# Antibody variants against a bacterial CheY-subfamily protein

Target, a bacterial CheY-subfamily protein: MYKVLVAEDSTVDAKYIESILKEGEYNIIFAKDGEETENLLKNENFDLIILDVVMPKKNGFQICREIKKNDKTKNIPVILVTSKKEEADKFWGKMQGADEYITKPFEPIDLLVAIKKCLKK

Starting antibody Fv, numbered sequentially along each chain: VH: QVQLQQSGPRLVRPSQTLSLTCAISGDSLTTEGALWSWIRQSPSRGLEWLGRTYFVDKFVNDYAVSVKSRITVNPDTSRNQFTLQLNSVTPEDTALYYCARQYFTQEDGGLNFDYWGQGTLVTVSS VL: QSALTQPASVSGSPGQSITISCTGTSSDIGGYNYVSWYQQHPDKAPKVLLYEVSRRASGVSSRFSGSKSGNTASLTISGLQAEDQADYHCSSLGDNFLMVFGGGTKLTVL

Here is the predicted structure of the unmutated complex.
């Protein structure tokens, strides 16, 4: 069973992600803002992080960069999920070290494929 | 080896368009991780970042809020150069203008400006 | 978007240490670790000293160090030398990945 951190401030989007993952072997921990996300990463270990770029308190791009620069967390796969569709956002996500980038709205298969890519590594 | 060479007029009249060109050698406008900026400097404001262009499957532009309504940065891949176009100038746009490169990768990602053009002093005056 | 605040001038004697502050907001210095410092001698383009708050650019003396706390970044120059007399600029990533600069600090070595 994989332990998954989902950082998402939207209750609707958080429930959508939960519904996609409930058929798999996942233990999901939710965070509603960037500070909560960072606190969970300090105190717990995760197999995967699904991270919304736009959140209160701390930007998801900065969190992703910090994850990938920290020896404790740098090997944890990060999937960035956001409503931002611009090629600029893919650039900034890739350069922060994100393993996958998904734009909202997305189909369940888009997230599941990204998860499989991340966990097969 | 990266060199940025600026060109363009040094005197512009109020209400006209300021236009400057930055030619790149030793690198490419489309290099992954490279961002190509215009920055100006004046005694009253110090350094002021104006905007940039960079390539991610297509060119993307970002502009400082203070000039967003008047600025365009145009990449030209065939000449490996990028231009600044600032419309409706006033004497407050008088400054030393620089082009500069940022290089940003996962490994070294600092967003620092590592190569600068020689600078072009542009005077906006009647 | 707000400019970063630096003192207009700072002075020190050879061999002393000085610190230059750069204060922003939670949207720039407080929100990102993309803070850089530049040295600029008269009639020259700026040259990077530090990036990512505290990392020295290649060839930069260990006399230059950087830190940040909350919304304020600091450049410290230890063992002041005459050639350190220059203008010093800070920059940061801000909202929407836009860059911001400080107003600059003139360092005089007495």
């Amino acid at each position: 069973m994989y332990k998954v951190l989902v950082a998402e401030d939207s209750t609707v989007d958080a429930k959508y992600i939960e519904s996609i993952l409930k058929e798999g072997e996942y233990n999901i921990i939710f965070a509603k803002d960037g500070e909560e996300t960072e606190n969970l990463l300090k105190n717990e270990n995760f197999d995967l992080i699904i991270l919304d770029v736009v959140m209160p308190k701390k930007n998801g791009f900065q969190i992703c960069r910090e994850i990938k620069k920290n020896d404790k967390t740098k090997n944890i796969p990060v999937i960035l999920v956001t409503s931002k569709k611009e090629e600029a956002d893919k650039f900034w996500g890739k350069m922060q070290g994100a393993d996958e980038y998904i734009t909202k709205p997305f189909e369940p298969i888009d997230l599941l494929v990204a998860i499989k890519k991340c966990l097969k590594k | 080896q990266v060199q940025l060479q600026q060109s363009g007029p040094r005197l512009v009249r109020p209400s006209q368009t300021l236009s400057l060109t930055c030619a790149i050698s030793g690198d490419s406008l489309t290099t992954e991780g490279a961002l190509w900026s215009w920055i100006r400097q004046s005694p009253s404001r110090g350094l002021e970042w104006l905007g940039r262009t960079y390539f991610v499957d297509k060119f993307v532009n970002d502009y400082a809020v203070s000039v967003k309504s008047r600025i365009t940065v145009n990449p030209d891949t065939s000449r490996n150069q990028f231009t600044l176009q600032l419309n409706s100038v006033t004497p407050e746009d008088t400054a030393l203008y620089y082009c500069a490169r940022q290089y940003f990768t996962q490994e070294d990602g600092g967003l620092n400006f590592d190569y600068w053009g020689q600078g072009t002093l542009v005077t906006v005056s009647s | 978007q707000s400019a970063l605040t630096q003192p207009a001038s700072v002075s020190g004697s050879p061999g002393q240490s000085i610190t230059i502050s750069c204060t922003g907001t939670s949207s720039d210095i407080g929100g990102y670790n993309y803070v850089s410092w530049y040295q600029q001698h008269p009639d020259k383009a700026p040259k990077v000293l530090l990036y990512e708050v505290s990392r020295r650019a290649s060839g930069v003396s260990s006399r230059f160090s950087g830190s940040k706390s909350g919304n304020t970044a600091s450049l410290t120059i230890s063992g002041l030398q005459a050639e350190d007399q220059a203008d010093y600029h800070c920059s940061s990533l801000g909202d929407n990945f836009l860059m911001v600069f400080g107003g600059g600090t003139k360092l005089t070595v007495l």

All structures and outcomes described here were computed, and none was measured in an experiment.

## 1. Light-chain G31V

The first replacement put valine at light-chain Gly31 in CDR-L1, which had only grazed target Lys58 and Gln62. The design scored level with the start, which remained the running best. Val31 made a backbone hydrogen bond to target Gln62 and light-chain Leu93 met target Trp92, but these contacts brought no evident benefit.

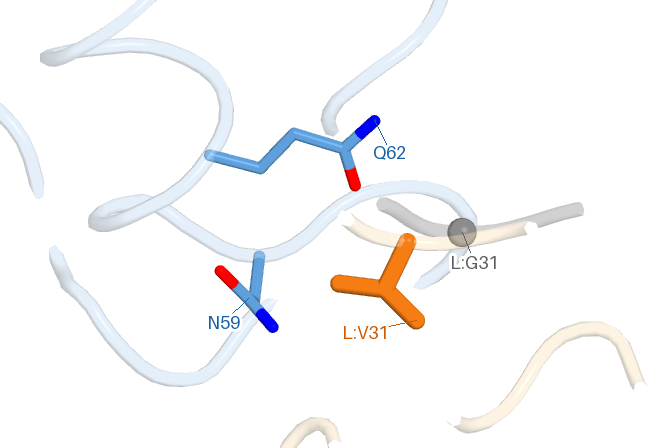
Light-chain G31V is shown near target Asn59 and Gln62, with the old side chain gray, the new one orange and target residues blue. These views use one predicted model apiece and draw its polar contacts as dashes; only those that persist from model to model count as bonds in the text.

## 2. Heavy-chain F104G + light-chain Y32W

Heavy-chain Phe104 in CDR-H3 had rested against target Phe91, Trp92 and Met95, and light-chain Tyr32 in CDR-L1 against target Asn59 and Gln62. The pair came out ahead in the prediction and became the running best.

Gly104 scarcely reached target Met95, while Trp32 lay against target Phe61, and heavy-chain Gln106 gained a backbone hydrogen bond to target Arg65. The new aromatic contact may have outweighed the lost packing, but this design did not separate the replacements.

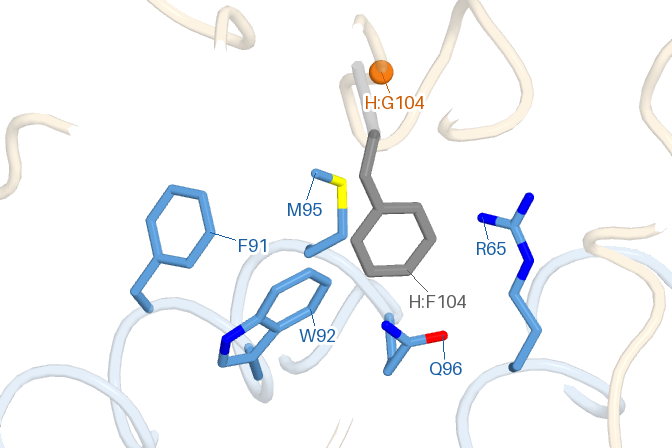
Heavy-chain F104G is shown with target Arg65, Phe91, Trp92, Met95 and Gln96.

## 3. Heavy-chain T105I + light-chain Y34Q

Heavy-chain Thr105 in CDR-H3 had brushed target Met95. Light-chain Tyr34 in CDR-L1 had packed against target Arg65 and Gln96 and hydrogen-bonded to both. This design scored below the running best and was dropped.

Ile105 packed against target Met95, but Gln34 made only faint contact with target Gln62 and Arg65, and several heavy-chain contacts rearranged. Losing tyrosine's combination of ring and hydroxyl was a plausible cause, though not an isolated one.

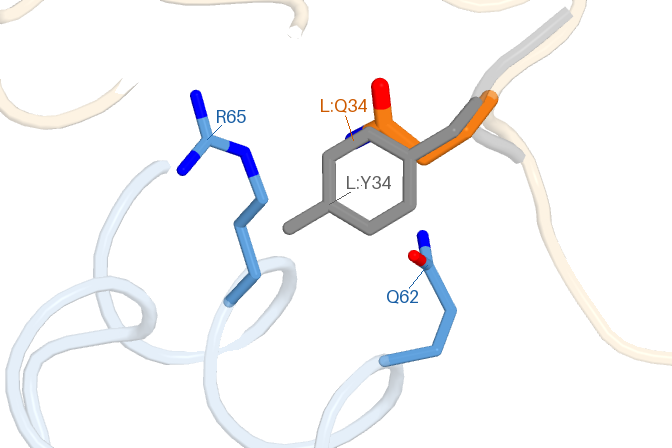
Light-chain Y34Q is shown with target Gln62 and Arg65, with the old binder laid onto the new pose.

## 4. Heavy-chain D57V + light-chain W32F

Heavy-chain Asp57 in CDR-H2 had held its negative charge near that of target Glu87, while light-chain Trp32 had touched target Phe61. Together the replacements were predicted to stabilize the complex, and both were carried forward.

Val57 packed against target Glu87, Phe32 contacted target Phe61, Gln62 and Arg65, and heavy-chain Val60 met target Ala88. Heavy-chain Gln106 lost its bond to target Arg65. Relief of charge repulsion was a likely contributor, since neutral valine can sit comfortably along glutamate's carbon chain.

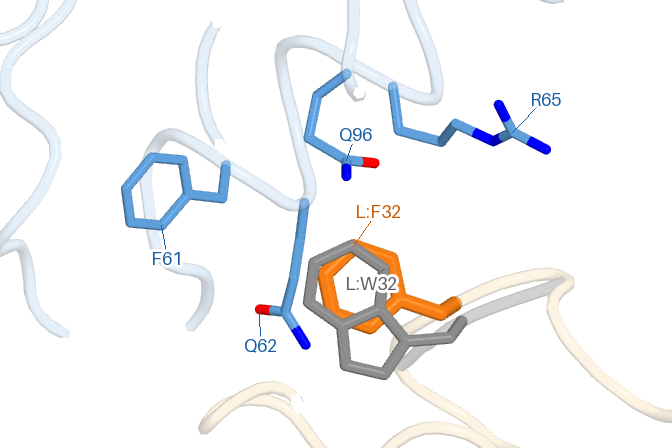
Light-chain W32F is shown with target Phe61, Gln62, Arg65 and Gln96.

## 5. Heavy-chain G104N + light-chain F97L

Heavy-chain Gly104 had lightly touched target Met95, and light-chain Phe97 in CDR-L3 had leaned on target Phe61 and Trp92. The design came out far behind in the prediction, and neither replacement was kept.

Asn104 packed against Met95 and Leu97 still reached both target rings, but the antibody shifted. CDR-H3 gained backbone hydrogen bonds to target Arg65, while heavy-chain Tyr54, heavy-chain Val57 and light-chain Phe32 lost packing against target Trp92, Glu87 and Phe61, respectively. Either replacement could have disturbed the wider fit.

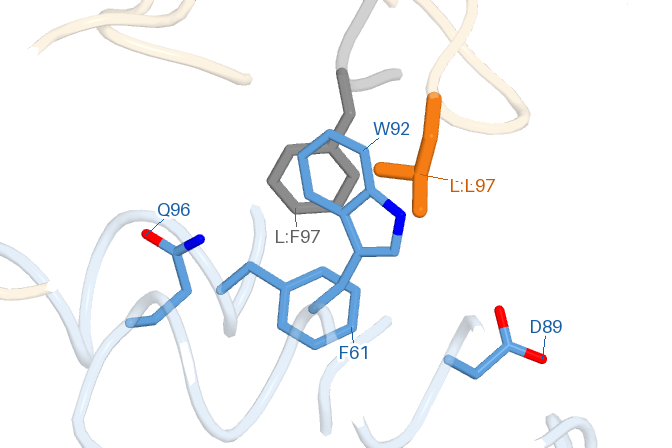
Light-chain F97L is shown with target Phe61, Asp89, Trp92 and Gln96.

## 6. Heavy-chain V56E + light-chain F32Y

Heavy-chain Val56 in CDR-H2 had sat against target Glu87 and Phe91, and light-chain Phe32 against target Phe61, Gln62 and Arg65. The pair scored far below the running best and was discarded.

The antibody could not be placed reliably, leaving its new contacts unknown. Repulsion between Glu56 and target Glu87 was a reasonable suspect, especially as the start had accommodated light-chain Tyr32, but the tyrosine may also have contributed.

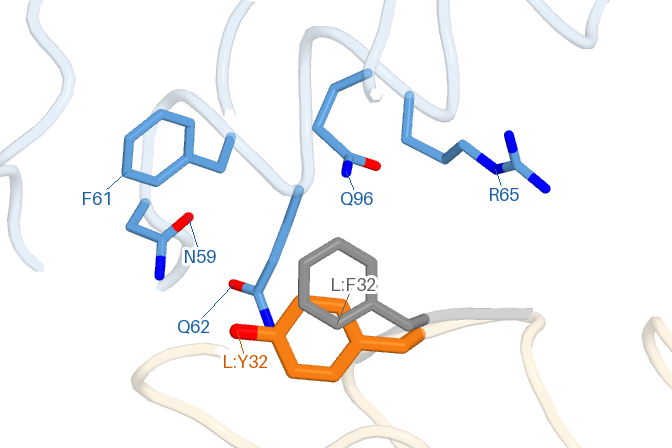
Light-chain F32Y is shown on the earlier design's pose, with target Asn59, Phe61, Gln62, Arg65 and Gln96.

## 7. Heavy-chain G104V + G109P

Both glycines lay in CDR-H3, where Gly104 had skimmed target Met95 and Gly109 had made no lasting target contact. Replacing both was expected to hurt, so the running best stood.

Val104 packed against target Met95 and Pro109 against target Arg65. Despite other heavy-chain gains, light-chain Phe32 lost its packing with target Phe61 and Arg65. Glycine permits backbone shapes that valine and proline resist, so a stiffer loop may have fitted less well.

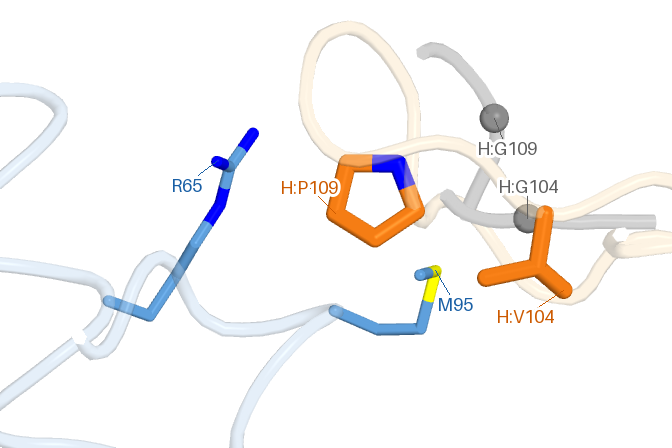
Heavy-chain G104V + G109P is shown with target Arg65 and Met95, with the old binder laid onto the new pose.

## 8. Light-chain F32W

This replacement restored tryptophan where light-chain Phe32 had contacted target Phe61, Gln62 and Arg65. The design scored above the running best and took its place.

Trp32 spanned target Phe61, Gln62 and Gln96, and heavy-chain Gln106 gained packing against target Met95. The larger ring probably covered this patch more fully. Because this design differed from design 2 only by heavy-chain D57V, it also assigned the gain in design 4 to that valine.

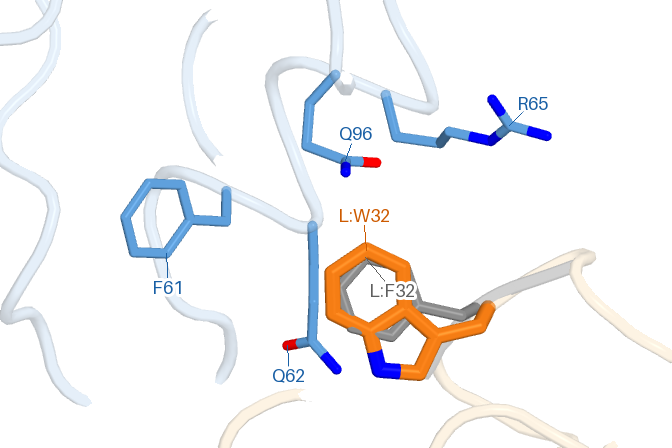
Light-chain F32W is shown with target Phe61, Gln62, Arg65 and Gln96.

## 9. Heavy-chain R52S

Heavy-chain Arg52 in CDR-H2 had lain against target Trp92. Shortening it to serine was predicted to destabilize the complex, and arginine was retained. Ser52 had no persistent target contact. It was probably too short to replace arginine, whose flat, positive end suits an aromatic ring.

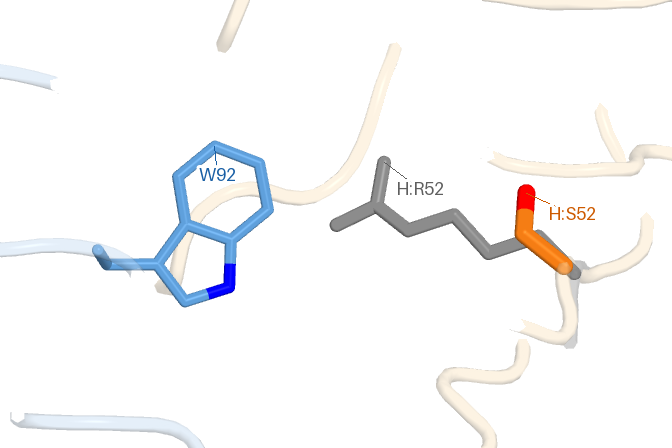
Heavy-chain R52S is shown with target Trp92.

## 10. Light-chain N33D

Light-chain Asn33 in CDR-L1 had hydrogen-bonded to target Arg65. Aspartate here was expected to help, and the design became the running best. Asp33 formed a salt bridge with the same arginine. The likely advantage was a complementary charge added with almost no change in shape.

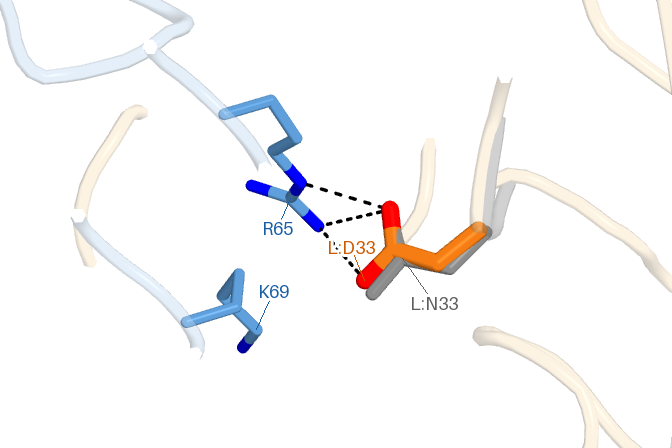
Light-chain N33D is shown with target Arg65 and Lys69.

## 11. Heavy-chain L29I + Q106E

Heavy-chain Leu29 in CDR-H1 had lacked regular target contact, while heavy-chain Gln106 in CDR-H3 had touched target Met95 and Gly97. The prediction was essentially unchanged, and the pair was not adopted. Ile29 stayed out of contact and Glu106 kept the same partners, suggesting that this packing depended little on charge.

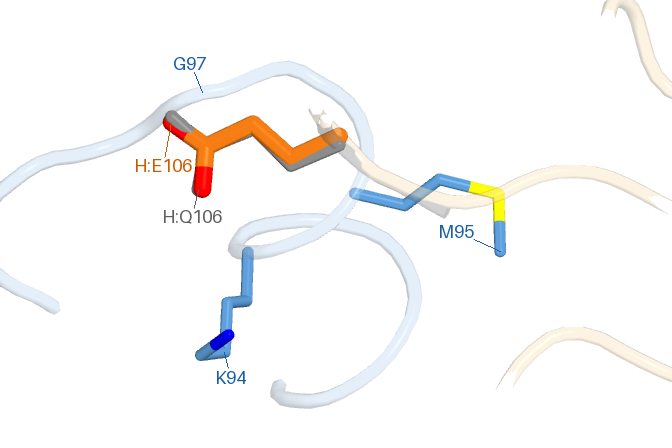
Heavy-chain Q106E is shown with target Lys94, Met95 and Gly97.

## 12. Heavy-chain L35I + light-chain F97P

Heavy-chain Leu35 in CDR-H1 and light-chain Phe97 had both packed against target Trp92, with Phe97 also reaching target Phe61. This design fell far behind in the prediction and was set aside.

Neither new residue maintained target contact, and heavy-chain Arg52 and Tyr54 lost their hold on Trp92. Light-chain Trp32 and Tyr34 met that ring instead. The cluster around target Trp92 had apparently been disrupted, though each replacement's share was unresolved.

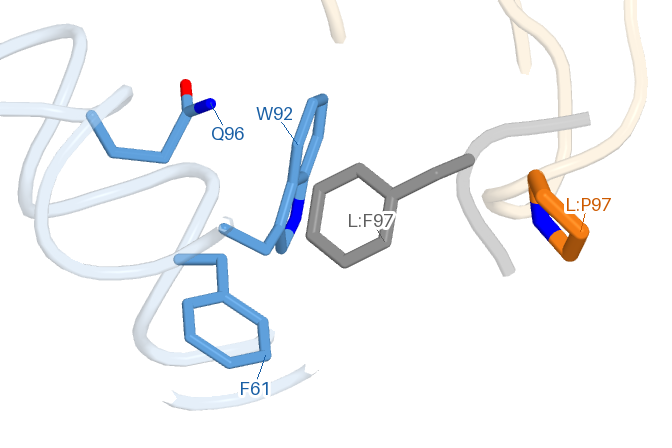
Light-chain F97P is shown with target Phe61, Trp92 and Gln96.

## 13. Heavy-chain Y103H + G104V

In CDR-H3, Tyr103 had made no consistent target contact and Gly104 had just reached target Met95. The design roughly tied with the running best, which was retained.

His103 remained out of contact, while Val104 packed against target Phe91 and Met95. Heavy-chain Glu32 gained a salt bridge to target Lys94, but heavy-chain Leu111 lost its packing with Met95, so the changes may have cancelled. Valine's tolerance here cast suspicion on the proline, or the combination, in design 7.

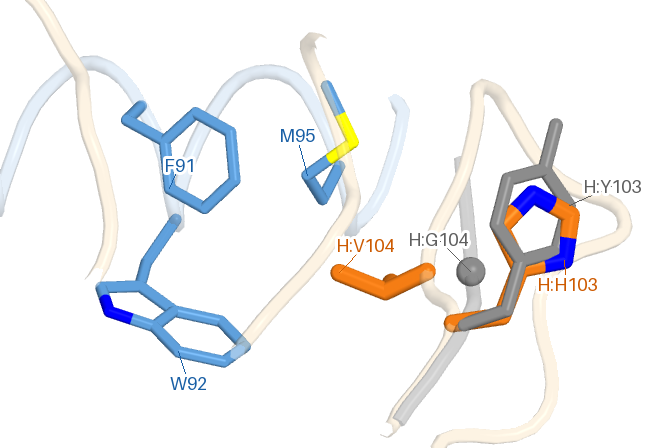
Heavy-chain Y103H + G104V is shown with target Phe91, Trp92 and Met95.

## 14. Heavy-chain V57S + light-chain N96E

Heavy-chain Val57 had packed against target Glu87, and light-chain Asn96 in CDR-L3 had lacked a steady target partner. The pair scored about even with the running best and was not carried forward.

Ser57 only grazed target Glu87, as Glu96 did target Lys84. This suggested that removing the negative charge at heavy-chain position 57 had mattered more than valine's packing.

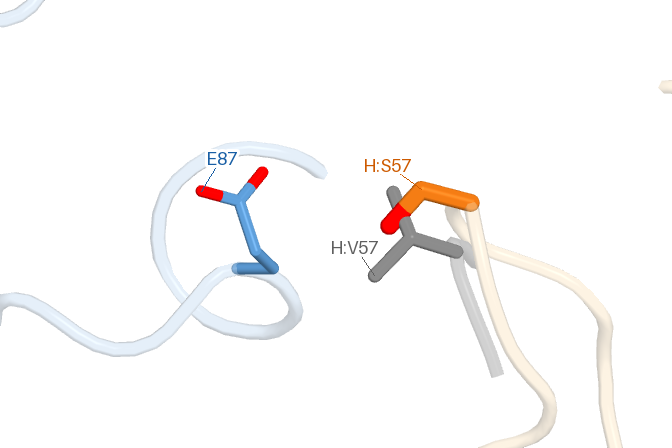
Heavy-chain V57S is shown with target Glu87.

## The overall best and what the predictions favor

Design 10 was the overall best, scoring far above the start with a confidently predicted interface. It carried heavy-chain D57V + F104G and light-chain Y32W + N33D.

Its sequence: VH: QVQLQQSGPRLVRPSQTLSLTCAISGDSLTTEGALWSWIRQSPSRGLEWLGRTYFVVKFVNDYAVSVKSRITVNPDTSRNQFTLQLNSVTPEDTALYYCARQYGTQEDGGLNFDYWGQGTLVTVSS VL: QSALTQPASVSGSPGQSITISCTGTSSDIGGWDYVSWYQQHPDKAPKVLLYEVSRRASGVSSRFSGSKSGNTASLTISGLQAEDQADYHCSSLGDNFLMVFGGGTKLTVL

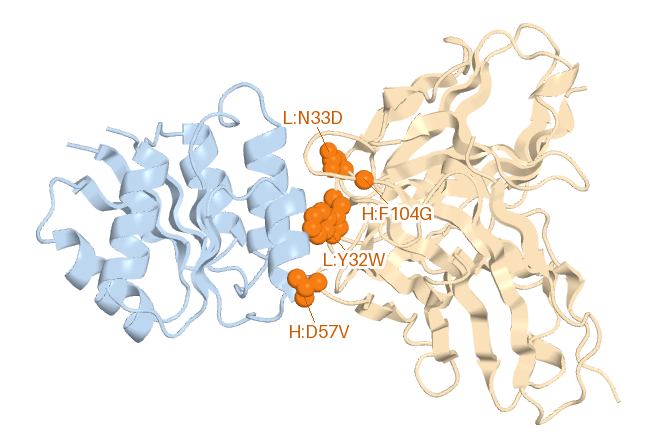
The whole final complex is shown with the target pale blue, the binder pale orange and side chains that differ from the start as orange spheres.

On this mostly helical site, the predictions favor enclosing target Trp92 with long, aliphatic or aromatic side chains: heavy-chain Leu35, Arg52, Tyr54 and Leu111, and light-chain Phe97. Beside target Phe61, they prefer tryptophan to phenylalanine at light-chain position 32. Around target Arg65, they favor an acid at light-chain position 33, alongside the salt-bridging light-chain Glu52 and the hydrogen-bonding light-chain Tyr34. Near target Glu87, they favor uncharged residues at heavy-chain positions 56 and 57, while heavy-chain position 104 does not need a large ring.

The predictions argue against negative charge beside target Glu87 and against shortening heavy-chain Arg52. Less certainly, because the evidence came from paired replacements, they also disfavor proline at heavy-chain position 109 and the loss of heavy-chain Leu35, light-chain Tyr34 or light-chain Phe97.